The target was chloramphenicol acetyltransferase.

Target sequence: MKKIEFGSVHRKKHFDFFNGMNHPHFNITANIEITAFVKYVKASELPLTFSLVYLLSKTANDIPEFRWRIRNGSIIEHESVHPSFTVPTDEADVFSFCTVDHAEKASDFIKRAQKVKEDMKKNPSMEDEPGRDDFLFMSAIPWISFTGIQHAMSYHPHDSVPRISWGRFFGQSGATLMPLSVQAHHALVDGWHMGQFFQTFEEMAKNPSAYLQ

Starting nanobody, numbered sequentially along the chain: QVQLVESGGGLVQAGGSLRLSCAASRYLSRMVVLAWFRRAPGKEREFVAAIIGASDFTYYADSVKGRFTISRDHAKNTVSLQMNSLRPEDTAVYYCAIMPGMFIFPREKFYGYWGQGTRVTVSA

In silico complex, binder last:
């Protein structure tokens, strides 16, 4: 990880303004078309949750500001950020938990995720290192095709780990849609970065064979 | 392996206070919800209170709101339930439970990891 030094007075002022707010987090929730993604994952016999988490993780890792964290009033950038996410179990309504290192290839990530899931079946562990912040916190809300959502956040000190959630898939006009929520600290992430996140994820979901290798 | 151990139960007179603790065997991820449930004699287990690990946001059942306080000590990896103004109807076995996620669901079916419980008896 490296400390970020601002390249412009404007960027420094943006950081100071939002980092000084009582509620510096913001959320964008939108429906994303995932028809091609679901079809490809099913035809390829890929695990749905791990494939989805990979694409979300890749999207975030490709945008530097989603790898930024606030530490002691400064910005640090991680080389990689890693999804920490809920995983369905064989028991209805019960989730397990996986933290899986991000990988450049989808196949490597999915293999890691499958091993973590199997290890969790044998020896459940919900352990993290104290003070670690190179996560992306992700969860499914499979009971609701939500139109809006907001996560509770720590305000003092402000938590800078992005939260990503998705809802129950639904059909509309012959397409399959997924509610997607991204919540981030506005001192680090702005509307441009959010736009890039949603557009990049949608592109990957429309072209899954190019990204799920 | 996650192991949850409750402590602090006992006998107390109505109007009194008790503090329950739940210790985990390992440092817990912020991606968990920690909750207290209770089972009164002859009744189903019911939700009491929960705290989101990532935000320390708390939520209470109506029957205990204003009297009970859930809190988390991140350094000690414990969650506590401060119970004030206790009533005979608070008599129950109290269980600590964990579910993964960032949202509180106040129903026992969502919790996959449970302690063995600690008994609280409130005498008239």
């Amino acid at each position: 990880m490296k400390k970020i030094e601002f390249g412009s007075v404007h960027r420094k002022k943006h950081f100071d303004f939002f980092n000084g707010m009582n509620h510096p987090h913001f959320n964008i929730t939108a429906n994303i078309e995932i028809t091609a993604f679901v079809k490809y994952v099913k035809a390829s016999e890929l695990p749905l949750t791990f494939s989805l988490v990979y694409l979300l993780s890749k999207t975030a890792n490709d945008i530097p500001e989603f790898r930024w964290r606030i530490r002691n009033g400064s910005i640090i950038e991680h080389e990689s950020v890693h999804p920490s996410f809920t995983v369905p179990t064989d028991e209805a309504d019960v989730f397990s938990f996986c933290t899986v290192d991000h990988a450049e290839k989808a196949s490597d990530f999915i293999k890691r995720a499958q091993k973590v899931k199997e290890d969790m079946k044998k020896n459940p562990s919900m352990e993290d290192e104290p003070g670690r912040d190179d996560f992306l916190f992700m969860s499914a809300i499979p009971w609701i095709s939500f139109t809006g959502i907001q996560h509770a956040m720590s305000y003092h000190p402000h938590d800078s780990v992005p939260r990503i959630s998705w809802g129950r898939f639904f059909g509309q006009s012959g397409a399959t849609l997924m509610p997607l929520s991204v919540q981030a600290h506005h001192a680090l992430v702005d509307g441009w970065h959010m736009g890039q996140f949603f557009q990049t994820f949608e592109e990957m979901a429309k072209n899954p064979s190019a990204y799920l290798q | 392996q996650v192991q949850l151990v409750e402590s602090g139960g006992g006998l107390v007179q109505a109007g009194g206070s008790l503090r329950l603790s739940c210790a985990a065997s390992r440092y817990l991820s912020r991606m968990v919800v920690l909750a207290w449930f209770r089972r009164a004699p002859g009744k189903e287990r019911e939700f009491v209170a929960a705290i989101i690990g990532a935000s320390d946001f708390t939520y209470y059942a109506d029957s205990v709101k204003g009297r009970f306080t859930i809190s988390r000590d991140h350094a000690k990896n414990t969650v506590s339930l401060q119970m004030n103004s206790l009533r005979p109807e608070d008599t129950a076995v109290y269980y600590c439970a964990i579910m993964p996620g960032m949202f509180i669901f106040p129903r026992e079916k969502f919790y996959g990891y449970w302690g063995q419980g600690t008994r609280v008896t409130v005498s008239a």

All structures and binding effects described here were computed rather than measured and should be read as predictions.

## Step 1: positions 53, 57 and 109

The variant carried glycine 53 to alanine, phenylalanine 57 to tyrosine and lysine 109 to arginine on the binder; predicted affinity increased relative to the starting design. In CDR2, position 53 still made no stable contact, and Tyr57 lay against target Ala152 as phenylalanine had. In CDR3, Arg109 preserved the positive charge and the salt bridge to target Asp93. Binder Leu28 newly reached target Met126, but the contacts did not single out a cause. All three mutations were carried forward.

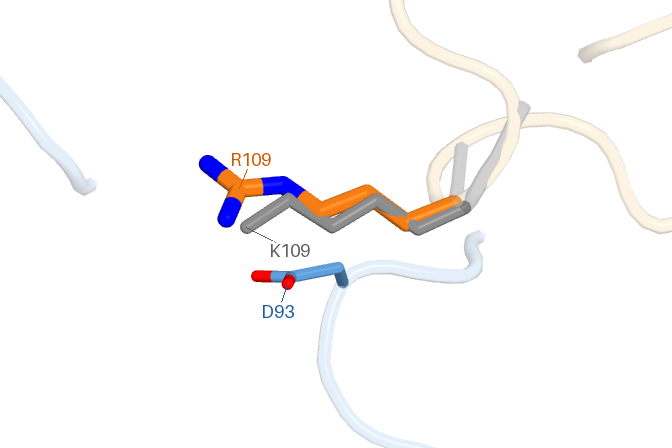
Lysine 109 to arginine beside target Asp93, with the old side chain gray, the new one orange and the target blue. Only one of the repeated predictions is pictured each time, with dashes for its possible hydrogen bonds; the description keeps to bonds found in a majority of the models.

## Step 2: positions 30, 101 and 102

Arginine 30 to tryptophan, glycine 101 to threonine and methionine 102 to isoleucine gave a large predicted regression from the running best. Binder Arg30 had contacted target Phe137 and paired with Asp159, binder Gly101 had grazed target Thr86, and binder Met102 had lain among target Phe137, Met138, His151 and Arg163. The variant could not be placed reliably, so its contacts were unknown. Branched side chains may have fitted this stretch of CDR3 poorly.

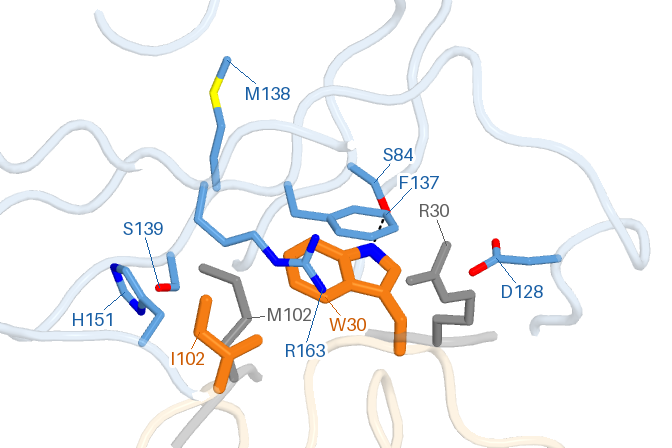
Methionine 102 to isoleucine and arginine 30 to tryptophan, with target Asp128, Phe137, Met138, His151 and Arg163.

## Step 3: positions 26, 57 and 110

Arginine 26 to lysine, tyrosine 57 to phenylalanine and phenylalanine 110 to isoleucine yielded a binder predicted to grip less firmly than the running best. Binder Lys26 turned a marginal contact with target Glu127 into a salt bridge, and position 57 stayed on target Ala152. However, binder Phe110 had rested against target Asp93 and Trp143, whereas isoleucine only brushed Asp93 and Val94. The lost aromatic packing plausibly outweighed the new charge pair.

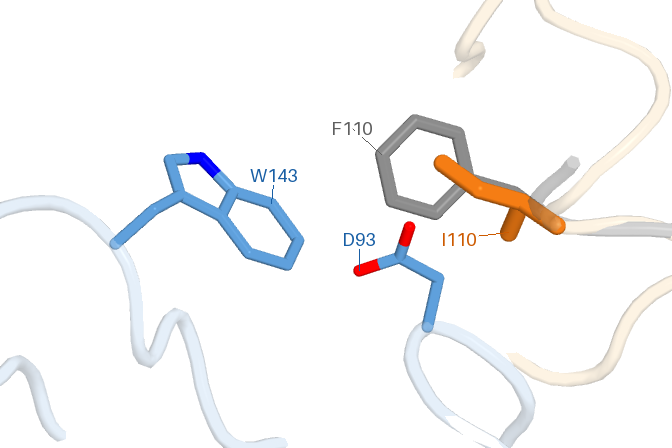
Phenylalanine 110 to isoleucine, with target Asp93 and Trp143.

## Step 4: positions 31, 54 and 102

The variant carried methionine 31 to isoleucine, alanine 54 to isoleucine and methionine 102 to glycine; predicted affinity decreased sharply relative to the running best. No dependable complex emerged. Both binder methionines had contacted target Phe137, while binder Ala54 had skimmed target Ser154, Asp159 and Arg163. Removing the side chain at 102 may have left a cavity, and enlarging 54 may have caused crowding.

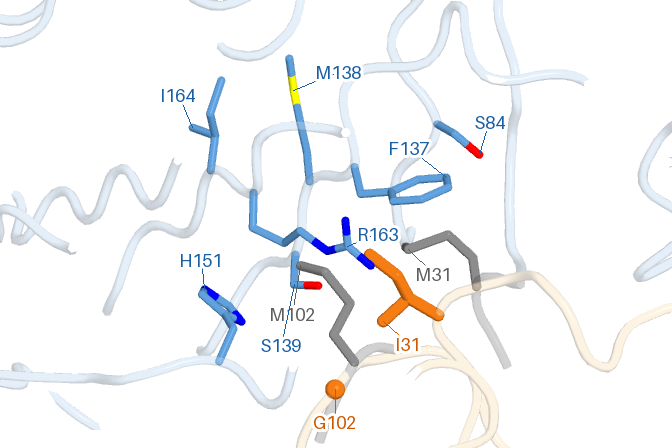
Methionine 31 to isoleucine and methionine 102 to glycine, with target Ser84, Phe137, Met138, His151 and Arg163.

## Step 5: positions 30 and 31

Arginine 30 to tyrosine and methionine 31 to isoleucine gave essentially no predicted change from the running best. Binder Tyr30 gave up the salt bridge to target Asp159 but kept Phe137, reached Phe135 and hydrogen-bonded to Asp128. Binder Ile31 retained target Ser84 and Phe137 and exchanged Phe85 for Thr86. The nanobody shifted on the target, with gains and losses apparently balancing, and neither mutation was kept.

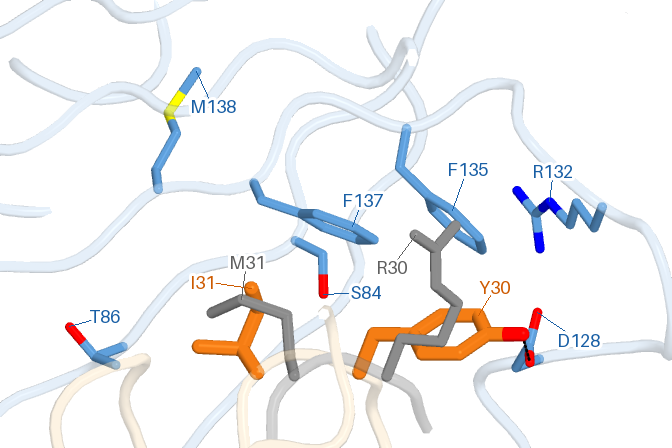
Methionine 31 to isoleucine and arginine 30 to tyrosine, with target Ser84, Thr86, Asp128, Phe135 and Phe137.

## Step 6: positions 54 and 105

Alanine 54 to tyrosine and phenylalanine 105 to glycine yielded a binder predicted to grip far less firmly than the running best. Its placement was uncertain. Glycine removed the ring that binder Phe105 had set against target Trp143, and tyrosine added bulk near target Ser154, Asp159 and Arg163. Either could have been responsible.

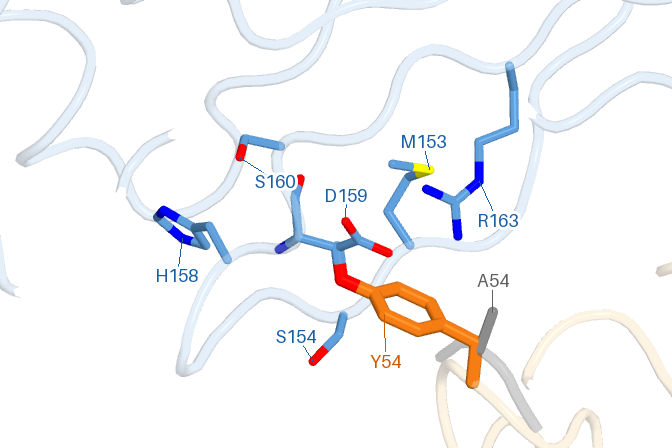
Alanine 54 to tyrosine, with target Met153, Ser154, Asp159 and Arg163.

## Step 7: positions 29 and 100

The variant carried serine 29 to glycine and proline 100 to alanine; predicted affinity increased relative to the running best. Binder Ser29 had touched target Phe97 and hydrogen-bonded to Met126 and Asp128, whereas glycine made no lasting contact. Binder Ala100 kept target Phe95, Ser96 and Phe97 but released Met126. Elsewhere, binder Met31 gained target Met138 and Ser139, and binder Val32 gained target Phe97, while binder Val2 and Tyr27 lost some loop contacts. The smaller, more flexible residues may have let the nanobody settle against the target's strands. Both mutations were carried forward.

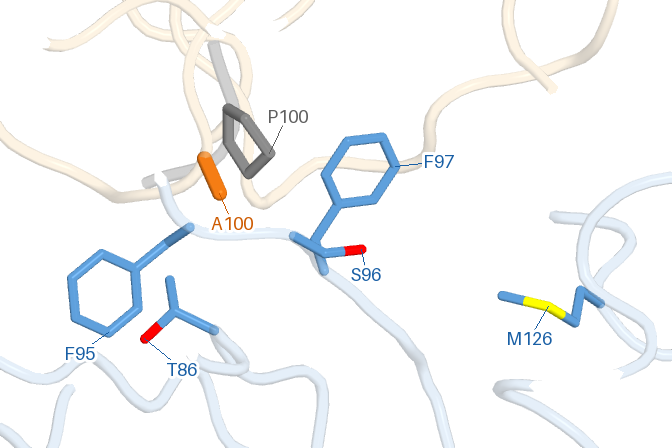
Proline 100 to alanine, with target Phe95, Ser96, Phe97 and Met126.

## Step 8: positions 54, 55 and 100

Alanine 54 to isoleucine, serine 55 to aspartate and alanine 100 to proline gave a large predicted regression from the running best. Binder Ile54 stayed on target Phe137 but lost the backbone hydrogen bond that alanine had by then formed with target Arg163. Binder Asp55 gained a salt bridge to that arginine, yet also sat near the like charge of target Asp159. Binder Pro100 held target Phe95 but not Ser96 or Phe97. Charge repulsion, the missing bond and reduced packing may each have contributed.

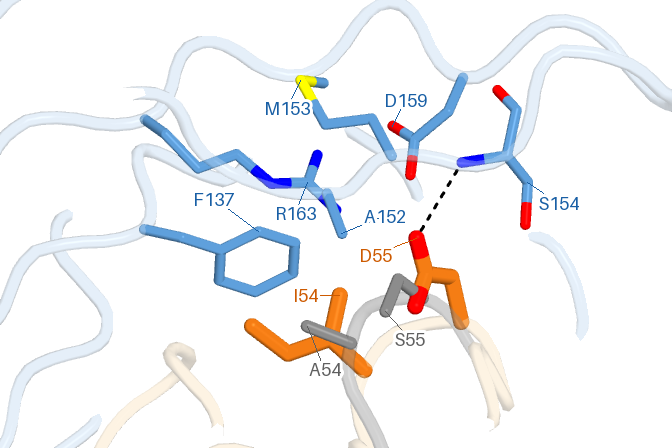
Serine 55 to aspartate and alanine 54 to isoleucine, with target Phe137, Ser154, Asp159 and Arg163.

## Step 9: positions 26, 55 and 101

Arginine 26 to tyrosine, serine 55 to alanine and glycine 101 to threonine yielded a binder expected to grip much less firmly than the running best. Binder Arg26 had contacted target Met120, and binder Ser55 had engaged target Met153 and Ser154. The new contacts could not be established. As in step 2, threonine may have lacked room beside target Thr86, although it was never tested alone.

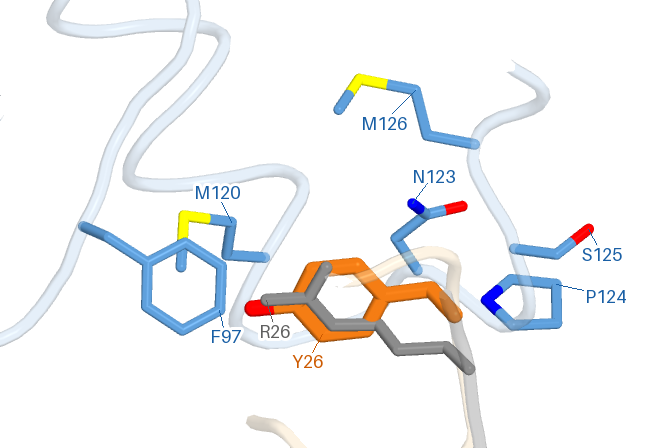
Arginine 26 to tyrosine, with target Phe97, Met120, Pro124 and Met126.

## Step 10: positions 31, 55 and 57

The variant carried methionine 31 to aspartate, serine 55 to methionine and tyrosine 57 to arginine; computed affinity decreased steeply relative to the running best. No credible binding arrangement was found. Binder Met31 had nestled against target Ser84, Phe137, Met138 and Ser139, with binder Ser55 on target Met153 and binder Tyr57 on target Ala152. Placing charges against these uncharged surfaces was probably costly, since they would shed water without gaining a partner.

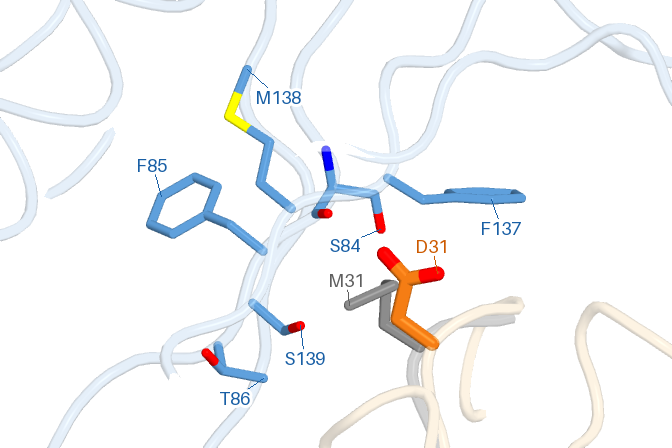
Methionine 31 to aspartate, overlaid on the earlier design's pose, with target Ser84, Phe137, Met138 and Ser139.

## Step 11: positions 27, 103 and 110

Tyrosine 27 to lysine, phenylalanine 103 to leucine and phenylalanine 110 to aspartate gave a large predicted regression from the running best. The variant's position was unresolved. Each mutation removed a contacting binder ring: Tyr27 from target Asp128, Phe103 from target Ile141, Ile149 and His151, and Phe110 from target Asp93 and Trp143. The new aspartate may also have repelled target Asp93.

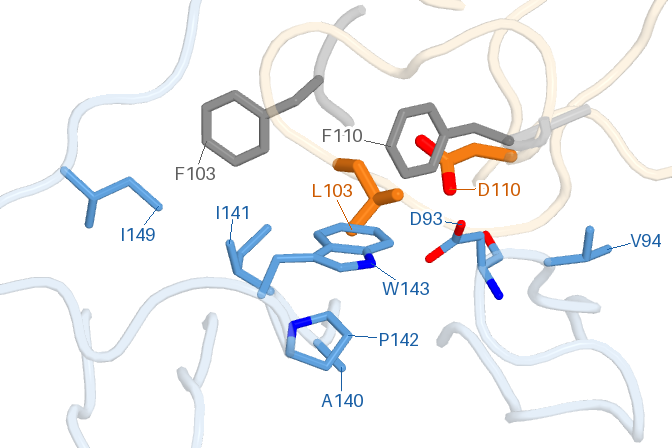
Phenylalanine 103 to leucine and phenylalanine 110 to aspartate, overlaid on the earlier design's pose, with target Asp93, Ile141, Trp143 and Ile149.

## Step 12: positions 30 and 56

Arginine 30 to tryptophan and aspartate 56 to glycine yielded a binder predicted to grip more firmly than the running best. Binder Arg30, by then without its salt bridge, had rested only on target Phe137, whereas tryptophan spanned Phe135 and Phe137. Its broad ring plausibly suited this aromatic patch, suggesting that the loss in step 2 arose from the accompanying mutations or the earlier background. Position 56 had no persistent contact before or after, but an indirect effect remained possible. Both mutations were carried forward.

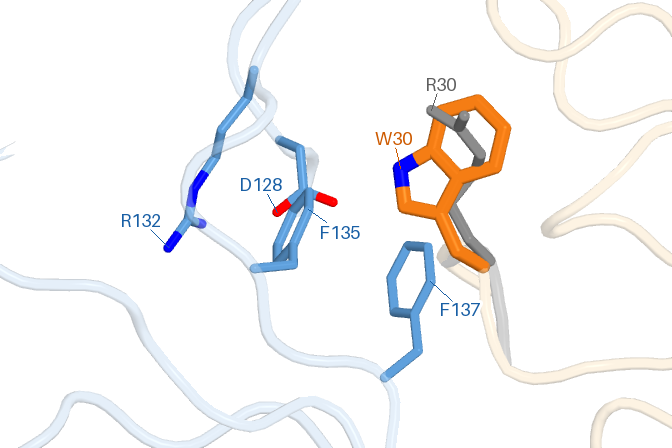
Arginine 30 to tryptophan, with target Asp128, Arg132, Phe135 and Phe137.

## Step 13: positions 32 and 109

The variant carried valine 32 to isoleucine and arginine 109 to lysine; predicted affinity decreased relative to the running best. Binder Ile32 still met target Phe97, and binder Lys109 kept the salt bridge to target Asp93, so these contacts did not explain the decline. Elsewhere, binder Tyr27 lost its packing and hydrogen bond with target Asp128, which may have mattered.

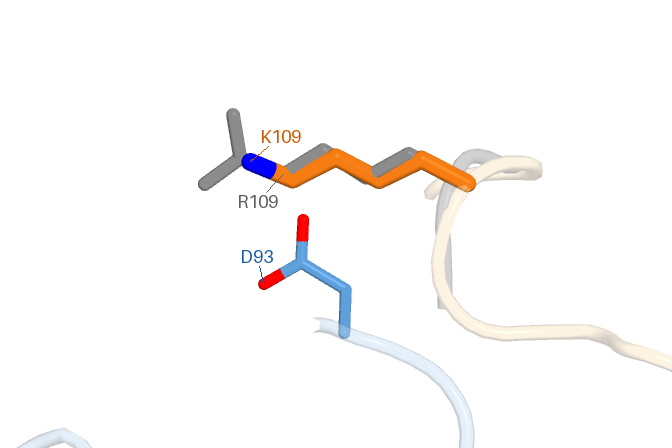
Arginine 109 to lysine, with target Asp93.

## Step 14: positions 26 and 31

Arginine 26 to methionine and methionine 31 to alanine gave a predicted regression from the running best. Binder Met26 kept target Met120 and traded Pro124 for Lys121. Binder Ala31 retained target Phe85 but lost Ser84 and Phe137. Alanine was probably too short to fill this site, although the mutations were not tested separately.

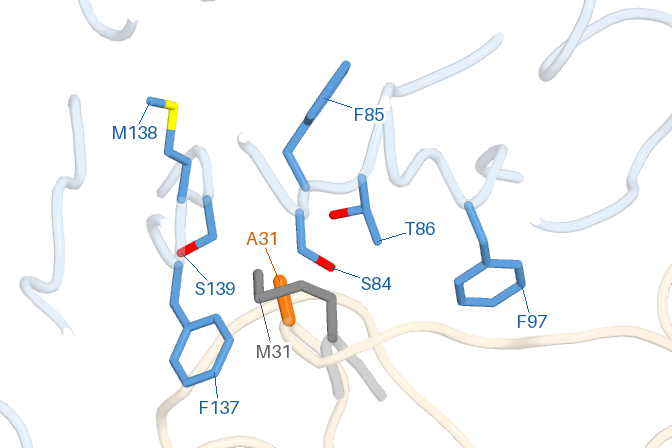
Methionine 31 to alanine, with target Ser84, Phe85 and Phe137.

## Step 15: positions 30 and 103

Tryptophan 30 to leucine and phenylalanine 103 to leucine yielded a binder predicted to grip less firmly than the running best. Binder Leu30 still touched target Phe135 and Phe137, while binder Leu103 kept target Ile141 but lost Ile149 and His151. Leucine preserved hydrophobicity but may have lacked the reach and flat surface of a ring at either site.

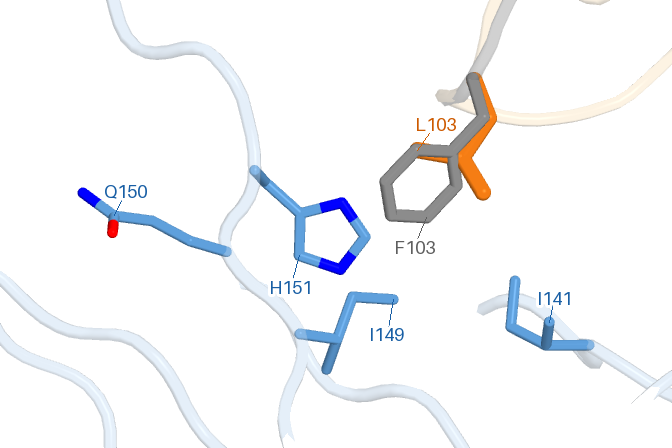
Phenylalanine 103 to leucine, with target Ile141, Ile149 and His151.

## Final design and target preferences

The best design came from step 12 and was predicted to bind far better than the starting nanobody. It carried Gly29, Trp30, Ala53, Gly56, Tyr57, Ala100 and Arg109.

Final sequence: QVQLVESGGGLVQAGGSLRLSCAASRYLGWMVVLAWFRRAPGKEREFVAAIIAASGYTYYADSVKGRFTISRDHAKNTVSLQMNSLRPEDTAVYYCAIMAGMFIFPRERFYGYWGQGTRVTVSA

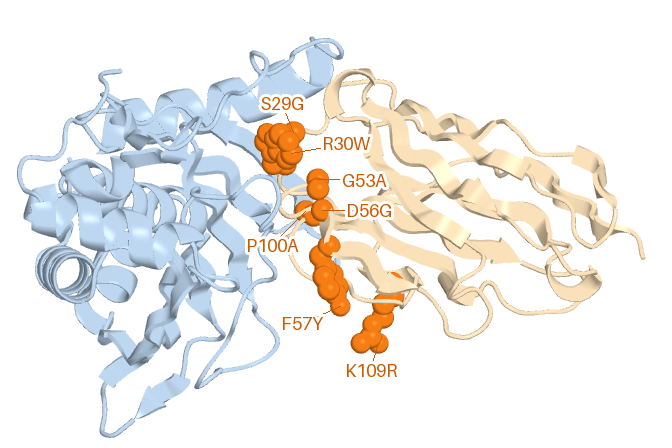
The final complex, with the target pale blue, the binder pale orange and side chains that differ from the start as orange spheres.

The predictions favored a largely hydrophobic, aromatic interface, although each positional preference was inferred from combined mutations. In CDR1, they favored a broad ring at 30 against target Phe135 and Phe137, and a sizeable nonpolar side chain at 31 reaching target Ser84 and Phe137. In CDR3, they favored methionine at 102 among target Phe137, His151 and Arg163, phenylalanine at 103 against target Ile141, Ile149 and His151, and rings at 105 and 110 beside target Trp143. Around this core, they favored arginine at 109 paired with target Asp93, tyrosine at 27 bonded to target Asp128, and small residues at 29, 54, 100 and 101.

The predictions disfavored variants that shortened or charged binder position 31, replaced binder Met102, removed the CDR3 phenylalanines, added bulk at 54 or 101, or brought an acidic side chain near target Asp93 or Asp159.